# Mutating a minibinder against a DUF3301 protein

The target is a DUF3301 domain-containing protein from Aeromonadales.

Target sequence: MTELLGLLALALLGAGLWQLRRQSEFANRWLVHYCRRQQLQLLSVYRYRFCRRQGRWLAHFRFEFSHDGLQHNEGDLWLSGLRVVEVSVPVLREPPSPML

Starting binder: NEIVDGLKEVYELVDDEEEKETLQMLIDMADMIMENFEEMMEAAAEEGSEESAEEVMMIMMPKKIIKTTVKLLLAEAKAEKAHQ

A model of the two together, with the target as the first chain:
């Protein structure tokens, strides 16, 4: 029993760490493309927290970007697994809505 | 979820409190991890590209390992219960 429980714990831990790594890689790739399309300079991306919305766990990433190369702005990205749920940037005019 | 359900069945067969606590932690981890795998598989299926085929393989292998380990745990728990 103990040996199999240990094996399962290691397998789940390994799978979980792999999932976190893949999710961060996806967030970075997605934001690079997003910022290129918006003519923004992506400065940094980092995992901020996990949150629960509508019975689902979401990964909340934050990213820093620059529009003019002089000022820093911060945006938010929410992922469910490897799927973008929402992206938010601080703008006065509404950007085009992302399609799900 | 076959994996989570299997672990819950093991939980009901085990009498040791420390093993039950470990199993509860593993059930919670497995529930989150399997949910994430399901969502990753859905995303890959929606794209339907050959680039996503590698992603599917990287999901299926750990899932099979975990499933096999749970089946072995269930078989062991049933065997121990039968000797009581």
């Amino acid at each position: 029993m103990t040996e199999l429980l240990g094996l399962l714990a290691l397998a789940l831990l390994g799978a979980g760490l792999w999932q976190l790594r893949r999710q961060s890689e996806f967030a970075n790739r997605w934001l690079v493309h997003y910022c290129r399309r918006q003519q923004l300079q992506l400065l940094s991306v980092y995992r901020y927290r996990f949150c629960r919305r509508q019975g689902r766990w979401l990964a909340h990433f934050r990213f820093e970007f620059s529009h003019d190369g002089l000022q820093h702005n911060e945006g938010d990205l929410w992922l469910s697994g490897l799927r973008v749920v929402e992206v938010s940037v601080p703008v006065l005019r509404e950007p085009p809505s992302p399609m799900l | 979820n076959e994996i989570v359900d299997g672990l819950k069945e093991v939980y009901e067969l085990v009498d040791d409190e420390e093993e039950k606590e470990t199993l509860q932690m593993l059930i919670d981890m497995a529930d989150m991890i399997m949910e994430n795998f399901e969502e990753m598989m859905e995303a890959a299926a929606e794209e339907g590209s050959e680039e996503s085929a590698e992603e599917v393989m990287m999901i299926m292998m750990p899932k099979k390992i975990i499933k096999t380990t749970v089946k072995l745990l269930l078989a062991e728990a049933k065997a121990e219960k039968a000797h009581q």

All structures and binding effects here are computed predictions, and none of these binders has been made or tested.

## 1. E19I

E19I leaves the ranking about level with the parent, the best design so far. Binder Glu19, in helix 2, only grazes target Met1, Thr2 and Leu5. Isoleucine rests against Met1, and binder Glu39 gains a salt bridge to target Arg56, but neither brings a clear benefit. The parent stays.

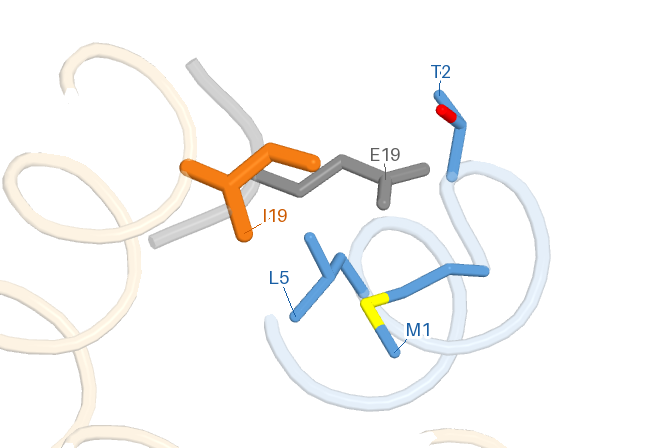
E19I beside target Met1, Thr2 and Leu5, with the old side chain in gray, the new one in orange and target residues in blue. Dashes in these pictures mark polar contacts in a single prediction; the description keeps to bonds found in a majority of the models.

## 2. E19M

With E19M, expected affinity is essentially unchanged. The flexible methionine reaches both Met1 and Leu5 of the target. Elsewhere, binder Met29 meets target Leu13 and the Glu39 bridge appears again. Extra hydrophobic contact near the target's N-terminus seems to count for little, and Glu19 remains.

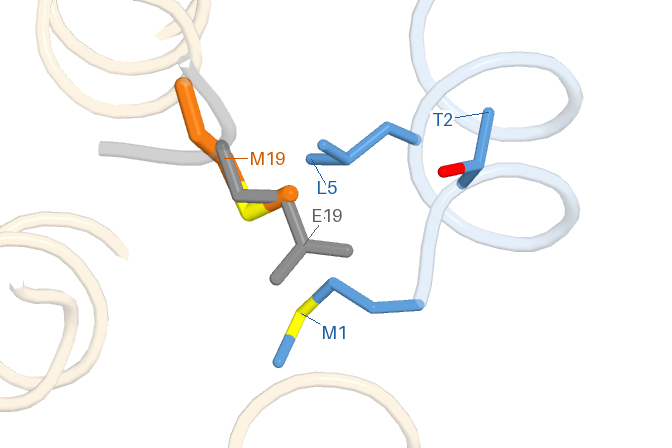
E19M with target Met1, Thr2 and Leu5.

## 3. A30L

A30L ranks alongside the parent and is not kept. Binder Ala30, in helix 2, already touches target Leu12, and the larger leucine finds no additional partner. The Glu39 bridge to target Arg56 forms here too. A methyl group appears to be enough at this spot.

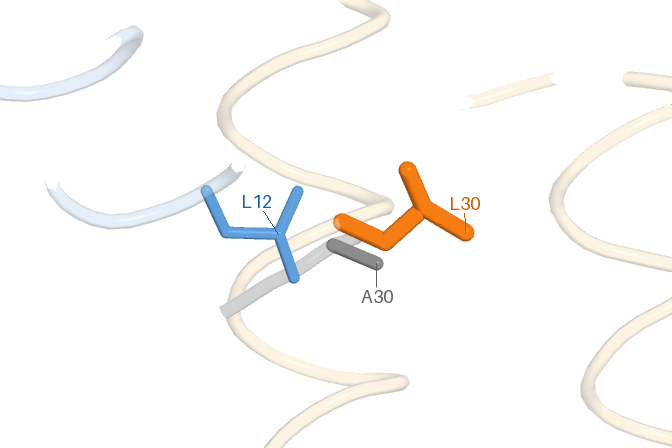
A30L with target Leu12.

## 4. E55L

E55L is expected to enhance affinity and becomes the parent. Binder Glu55, in helix 3, formed a salt bridge with target Arg22. Leucine gives that up to lie against target Trp18. Covering an indole ring with a nonpolar side chain is plausibly worth more than an ion pair competing with water.

Binder Glu35 also engages the target's strands, with a salt bridge to Arg52, contact with Arg56 and a hydrogen bond to the Trp57 backbone, so the gain may not be purely local.

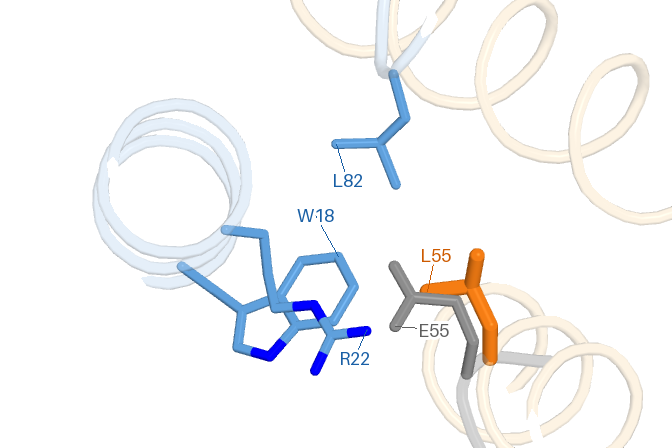
E55L with target Trp18, Arg22 and Leu82.

## 5. I33H

The I33H mutant ranks far lower and is discarded. Binder Ile33, in helix 2, sits against target Leu12 and Gly16 and makes a backbone hydrogen bond with Gln19. With histidine, the complex cannot be modelled reliably, so its contacts are unknown. Because glycine lets a neighboring helix come very close, one possibility is that a polar ring does not fit here.

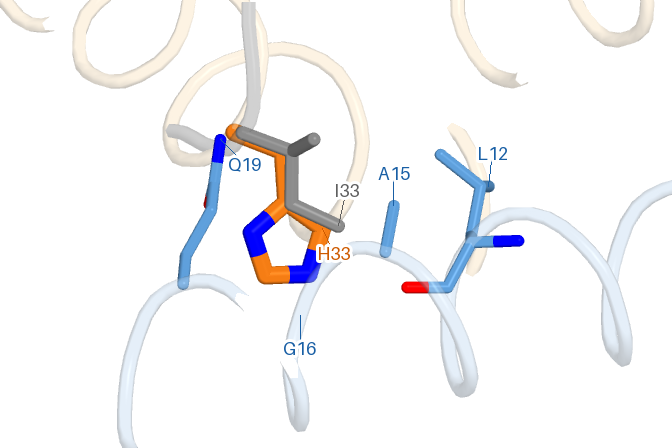
I33H with target Leu12, Ala15, Gly16 and Gln19.

## 6. A43V

A43V makes little difference to the ranking. Binder Ala43, in helix 2, just brushes target Leu82, while valine leans on Arg83. However, binder Glu39 and Glu42 lose their salt bridges to that arginine, and Glu39 loses its hydrogen bond to target Ser80. Gains and losses may cancel, and alanine stays.

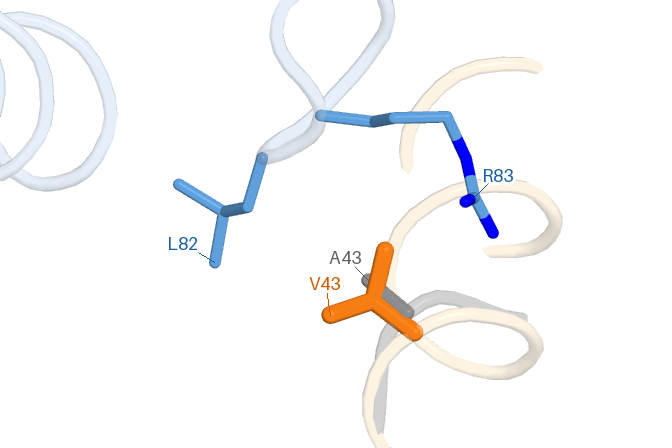
A43V with target Leu82 and Arg83.

## 7. E39D

Predicted affinity holds steady with E39D. In the parent, helix 2's Glu39 hydrogen-bonds to target Ser80 and pairs with Arg83. The shorter aspartate keeps Ser80 and pairs with target Arg56 instead. Either acid seems to suit this basic patch, and glutamate is retained.

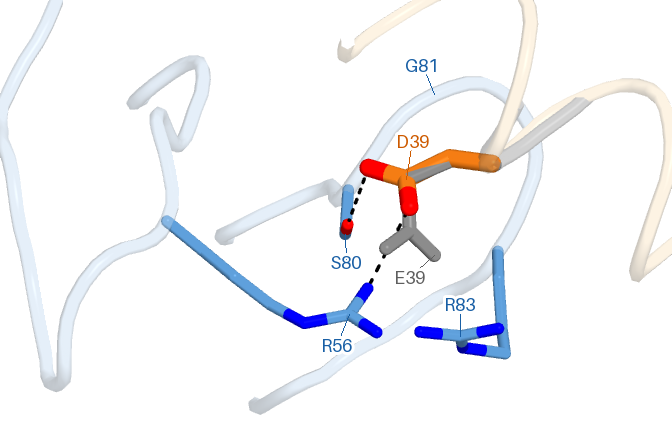
E39D with target Arg56, Ser80, Gly81 and Arg83.

## 8. E35K + L55M + E76P

E35K + L55M + E76P is expected to reduce affinity sharply and is dropped. In binder helix 2, lysine at 35 loses glutamate's hold on target Arg52, Arg56 and Trp57. In helix 3, Met55 only skims the target Trp18 that leucine covered, and Pro76 loses glutamate's contacts with target Met1 and Leu4, including a hydrogen bond to the Met1 backbone.

Binder Met32 and Glu39 also let go of target Trp57 and Ser80, though Glu19 and Met40 pick up Leu5 and Arg22. A positive charge facing arginines is a plausible culprit, as is proline in a helix, but this mutant cannot separate the effects.

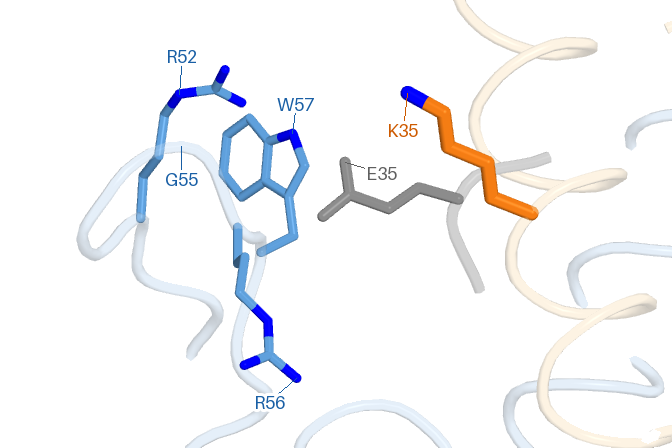
E35K with target Arg52, Gly55, Arg56 and Trp57.

## 9. E80Q

E80Q ranks about the same, so the parent stands. Near the end of binder helix 3, glutamate and glutamine both make only glancing contact with target Met1. The charge probably matters little so far out on the rim.

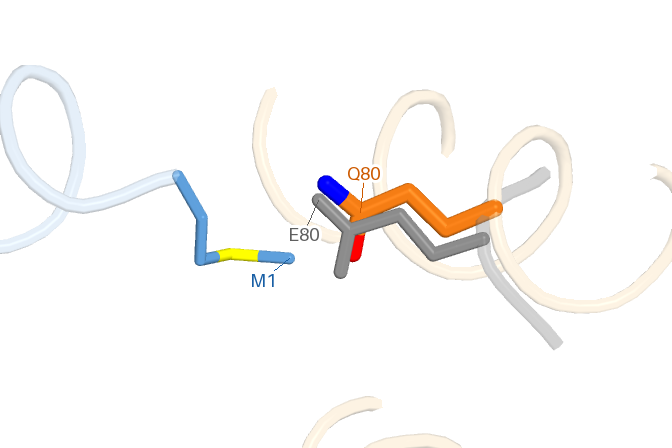
E80Q with target Met1.

## 10. A77V

No real shift in expected affinity follows from A77V. Valine, in binder helix 3, reaches target Met1, which alanine hardly touched. Binder Val14 and Leu73 also meet Met1, but Leu73 leaves target Leu8. More contact with the terminal methionine again brings no net gain, and the mutation is set aside.

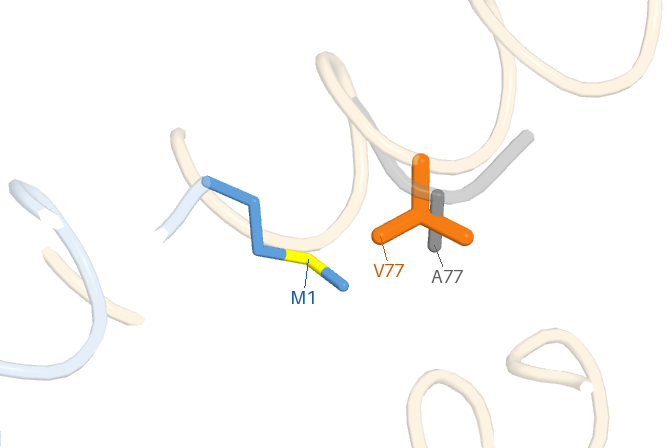
A77V with target Met1.

## 11. A43Q

A43Q ranks neither clearly higher nor lower. Going well beyond alanine's light touch, glutamine hydrogen-bonds to the backbone of target Leu82 and lies along Leu82 and Arg83. As with valine, binder Glu39 and Glu42 lose Arg83, and Glu39 loses Ser80. Both larger residues seem to swap one set of interactions for another, so Ala43 remains.

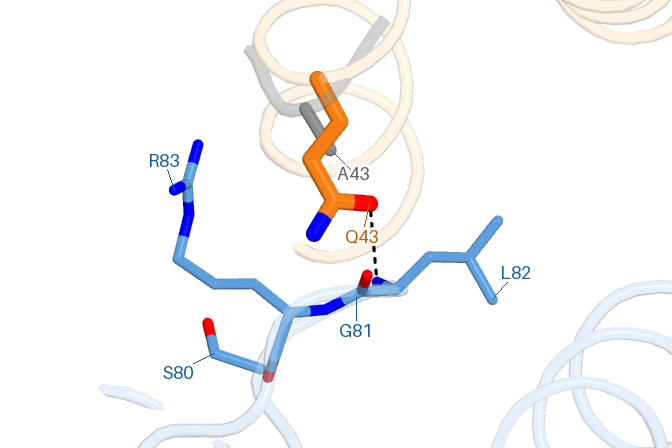
A43Q with target Ser80, Gly81, Leu82 and Arg83.

## 12. I33P

I33P ranks higher and is carried forward. Proline keeps the backbone hydrogen bond with target Gln19 but gives up isoleucine's contacts with Leu12 and Gly16. Binder Thr22 and Leu26 now reach target Leu5, and Ile66 reaches Leu8, while Leu26 leaves Leu12 and Leu73 leaves Leu8.

Proline often bends a helix, and a bend or a more compact side chain may let the binder settle differently. A tight space would also fit the histidine result, though the contacts alone do not establish the cause.

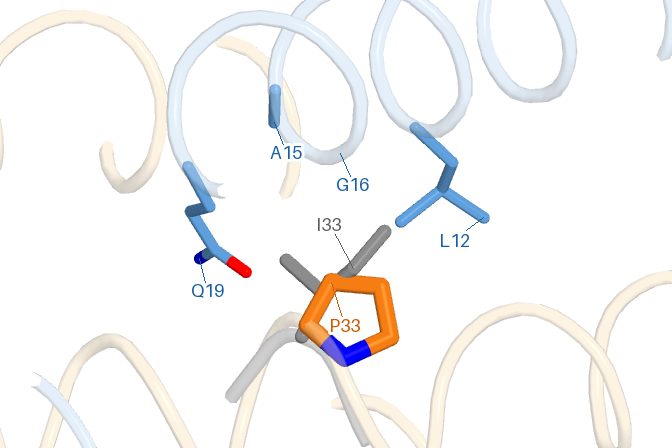
I33P with target Leu12, Ala15, Gly16 and Gln19.

## 13. M29W

M29W is expected to reduce affinity greatly, and methionine stays. Binder Met29, in helix 2, nestles among target Ala9, Leu12 and Leu13. The tryptophan mutant yields no trustworthy model of the complex. Its rigid indole may be too bulky for a surface that a flexible chain can follow.

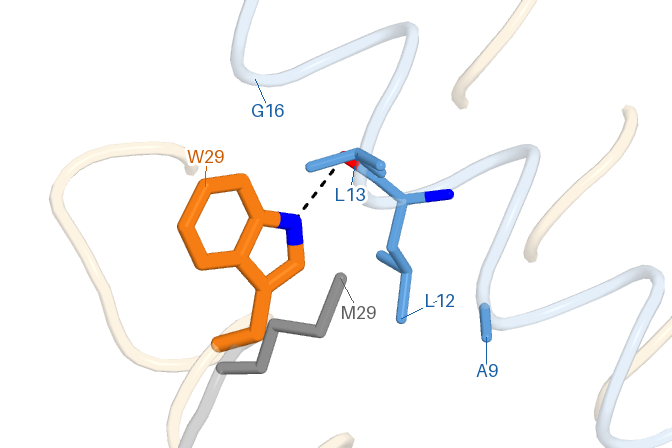
M29W with target Ala9, Leu12, Leu13 and Gly16.

## 14. P62F + T69I + L73I

The P62F + T69I + L73I mutant ranks higher and takes over as the parent. All three positions lie in binder helix 3. Pro62 had no consistent partner, whereas phenylalanine covers target Gly14, Ala15 and Trp18. Ile69 keeps threonine's contacts with target Leu7 and Leu8 but drops Leu4. Ile73 adds target Leu8 to the Leu4 and Leu5 that leucine touched. Binder Ile66, meanwhile, loses target Leu8 and Ala11.

Small glycine and alanine residues could leave room for an aromatic ring beside Trp18, and isoleucine suits a leucine-rich surface. Since the mutations arrive together, none can take the credit alone.

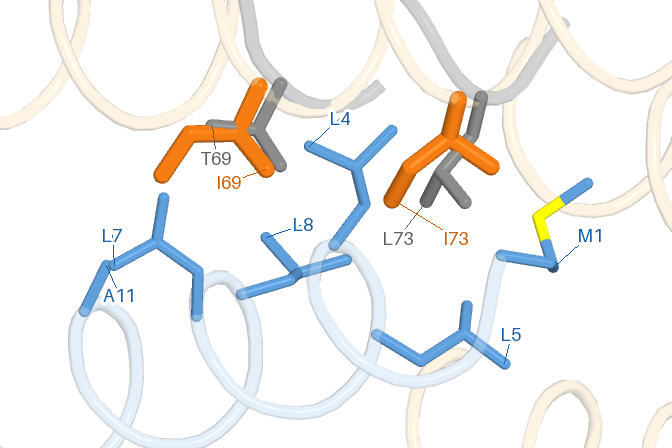
L73I and T69I with target Met1, Leu4, Leu5, Leu7, Leu8 and Ala11.

## 15. E19H

E19H leaves predicted affinity about where it was and is not adopted. Binder Glu19 now rests on target Met1. Histidine keeps that contact, adds Leu5 and hydrogen-bonds to Thr2. Like isoleucine and methionine earlier, it adds contacts without a clear return, suggesting a tolerant edge position.

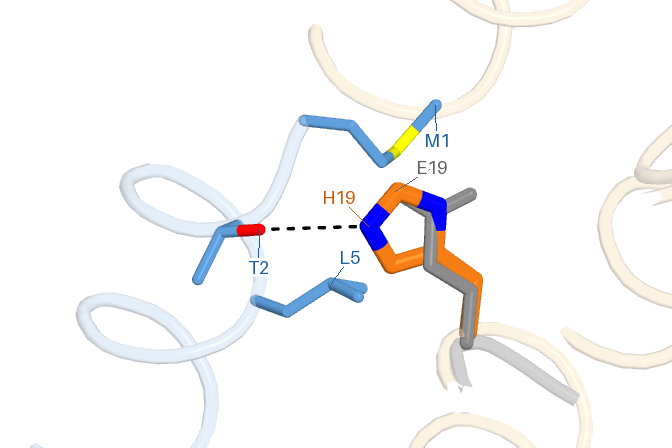
E19H with target Met1, Thr2 and Leu5.

## 16. I66T

I66T ranks lower, so isoleucine is kept. Binder Ile66, in helix 3, contacts target Leu12, while threonine touches Leu8 instead. Binder Glu19 and Ala43 also slip away from target Met1 and Leu82. A smaller, hydroxyl-bearing side chain probably matches this oily surface less well.

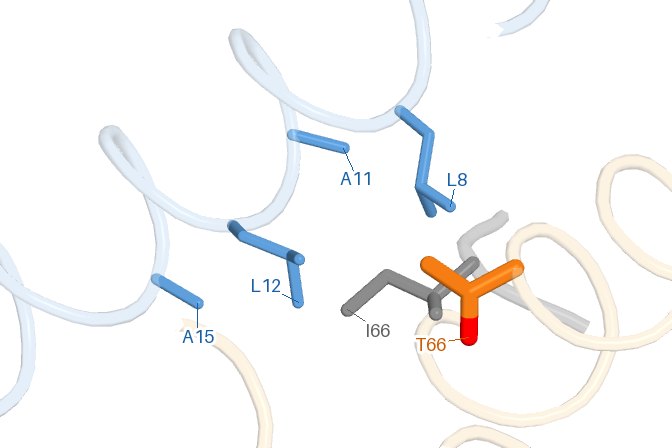
I66T with target Leu8, Ala11, Leu12 and Ala15.

## What the target wants

The best design is mutant 14, carrying I33P + E55L + P62F + T69I + L73I. It ranks far higher than the starting binder, and its interface is predicted with confidence.

Final binder: NEIVDGLKEVYELVDDEEEKETLQMLIDMADMPMENFEEMMEAAAEEGSEESAELVMMIMMFKKIIKTIVKLILAEAKAEKAHQ

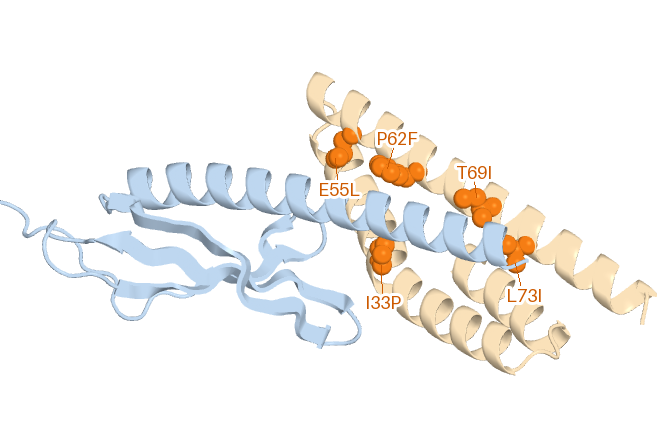
The whole final complex, with the target in pale blue, the binder in pale orange and side chains that differ from the start as orange spheres.

The predictions favor nonpolar cover along the target's N-terminal helix. Binder Leu7, Leu23, Leu26, Met29, Ala30, Ile66, Ile69, Val70, Leu72 and Ile73 line the leucine-rich stretch from target Leu4 to Leu13. Binder Phe37, Met40, Leu55, Met58, Ile59 and Phe62 surround target Trp18, with leucine at 55 preferred to a salt-bridging glutamate.

The target's polar groups are met by polar partners. Binder Asn36 and the Pro33 backbone hydrogen-bond with target Gln19, while binder Glu35, Glu39, Glu42 and Glu46 pair with the patch formed by target Arg52, Arg56 and Arg83.

The models favor compact proline at binder position 33 and argue against histidine there, tryptophan at 29 and threonine at 66. Lysine at 35 and proline at 76 are suspect, though seen only in combination. The substitutions tried at 19, 30, 43, 77 and 80 offer little, even when they add contacts.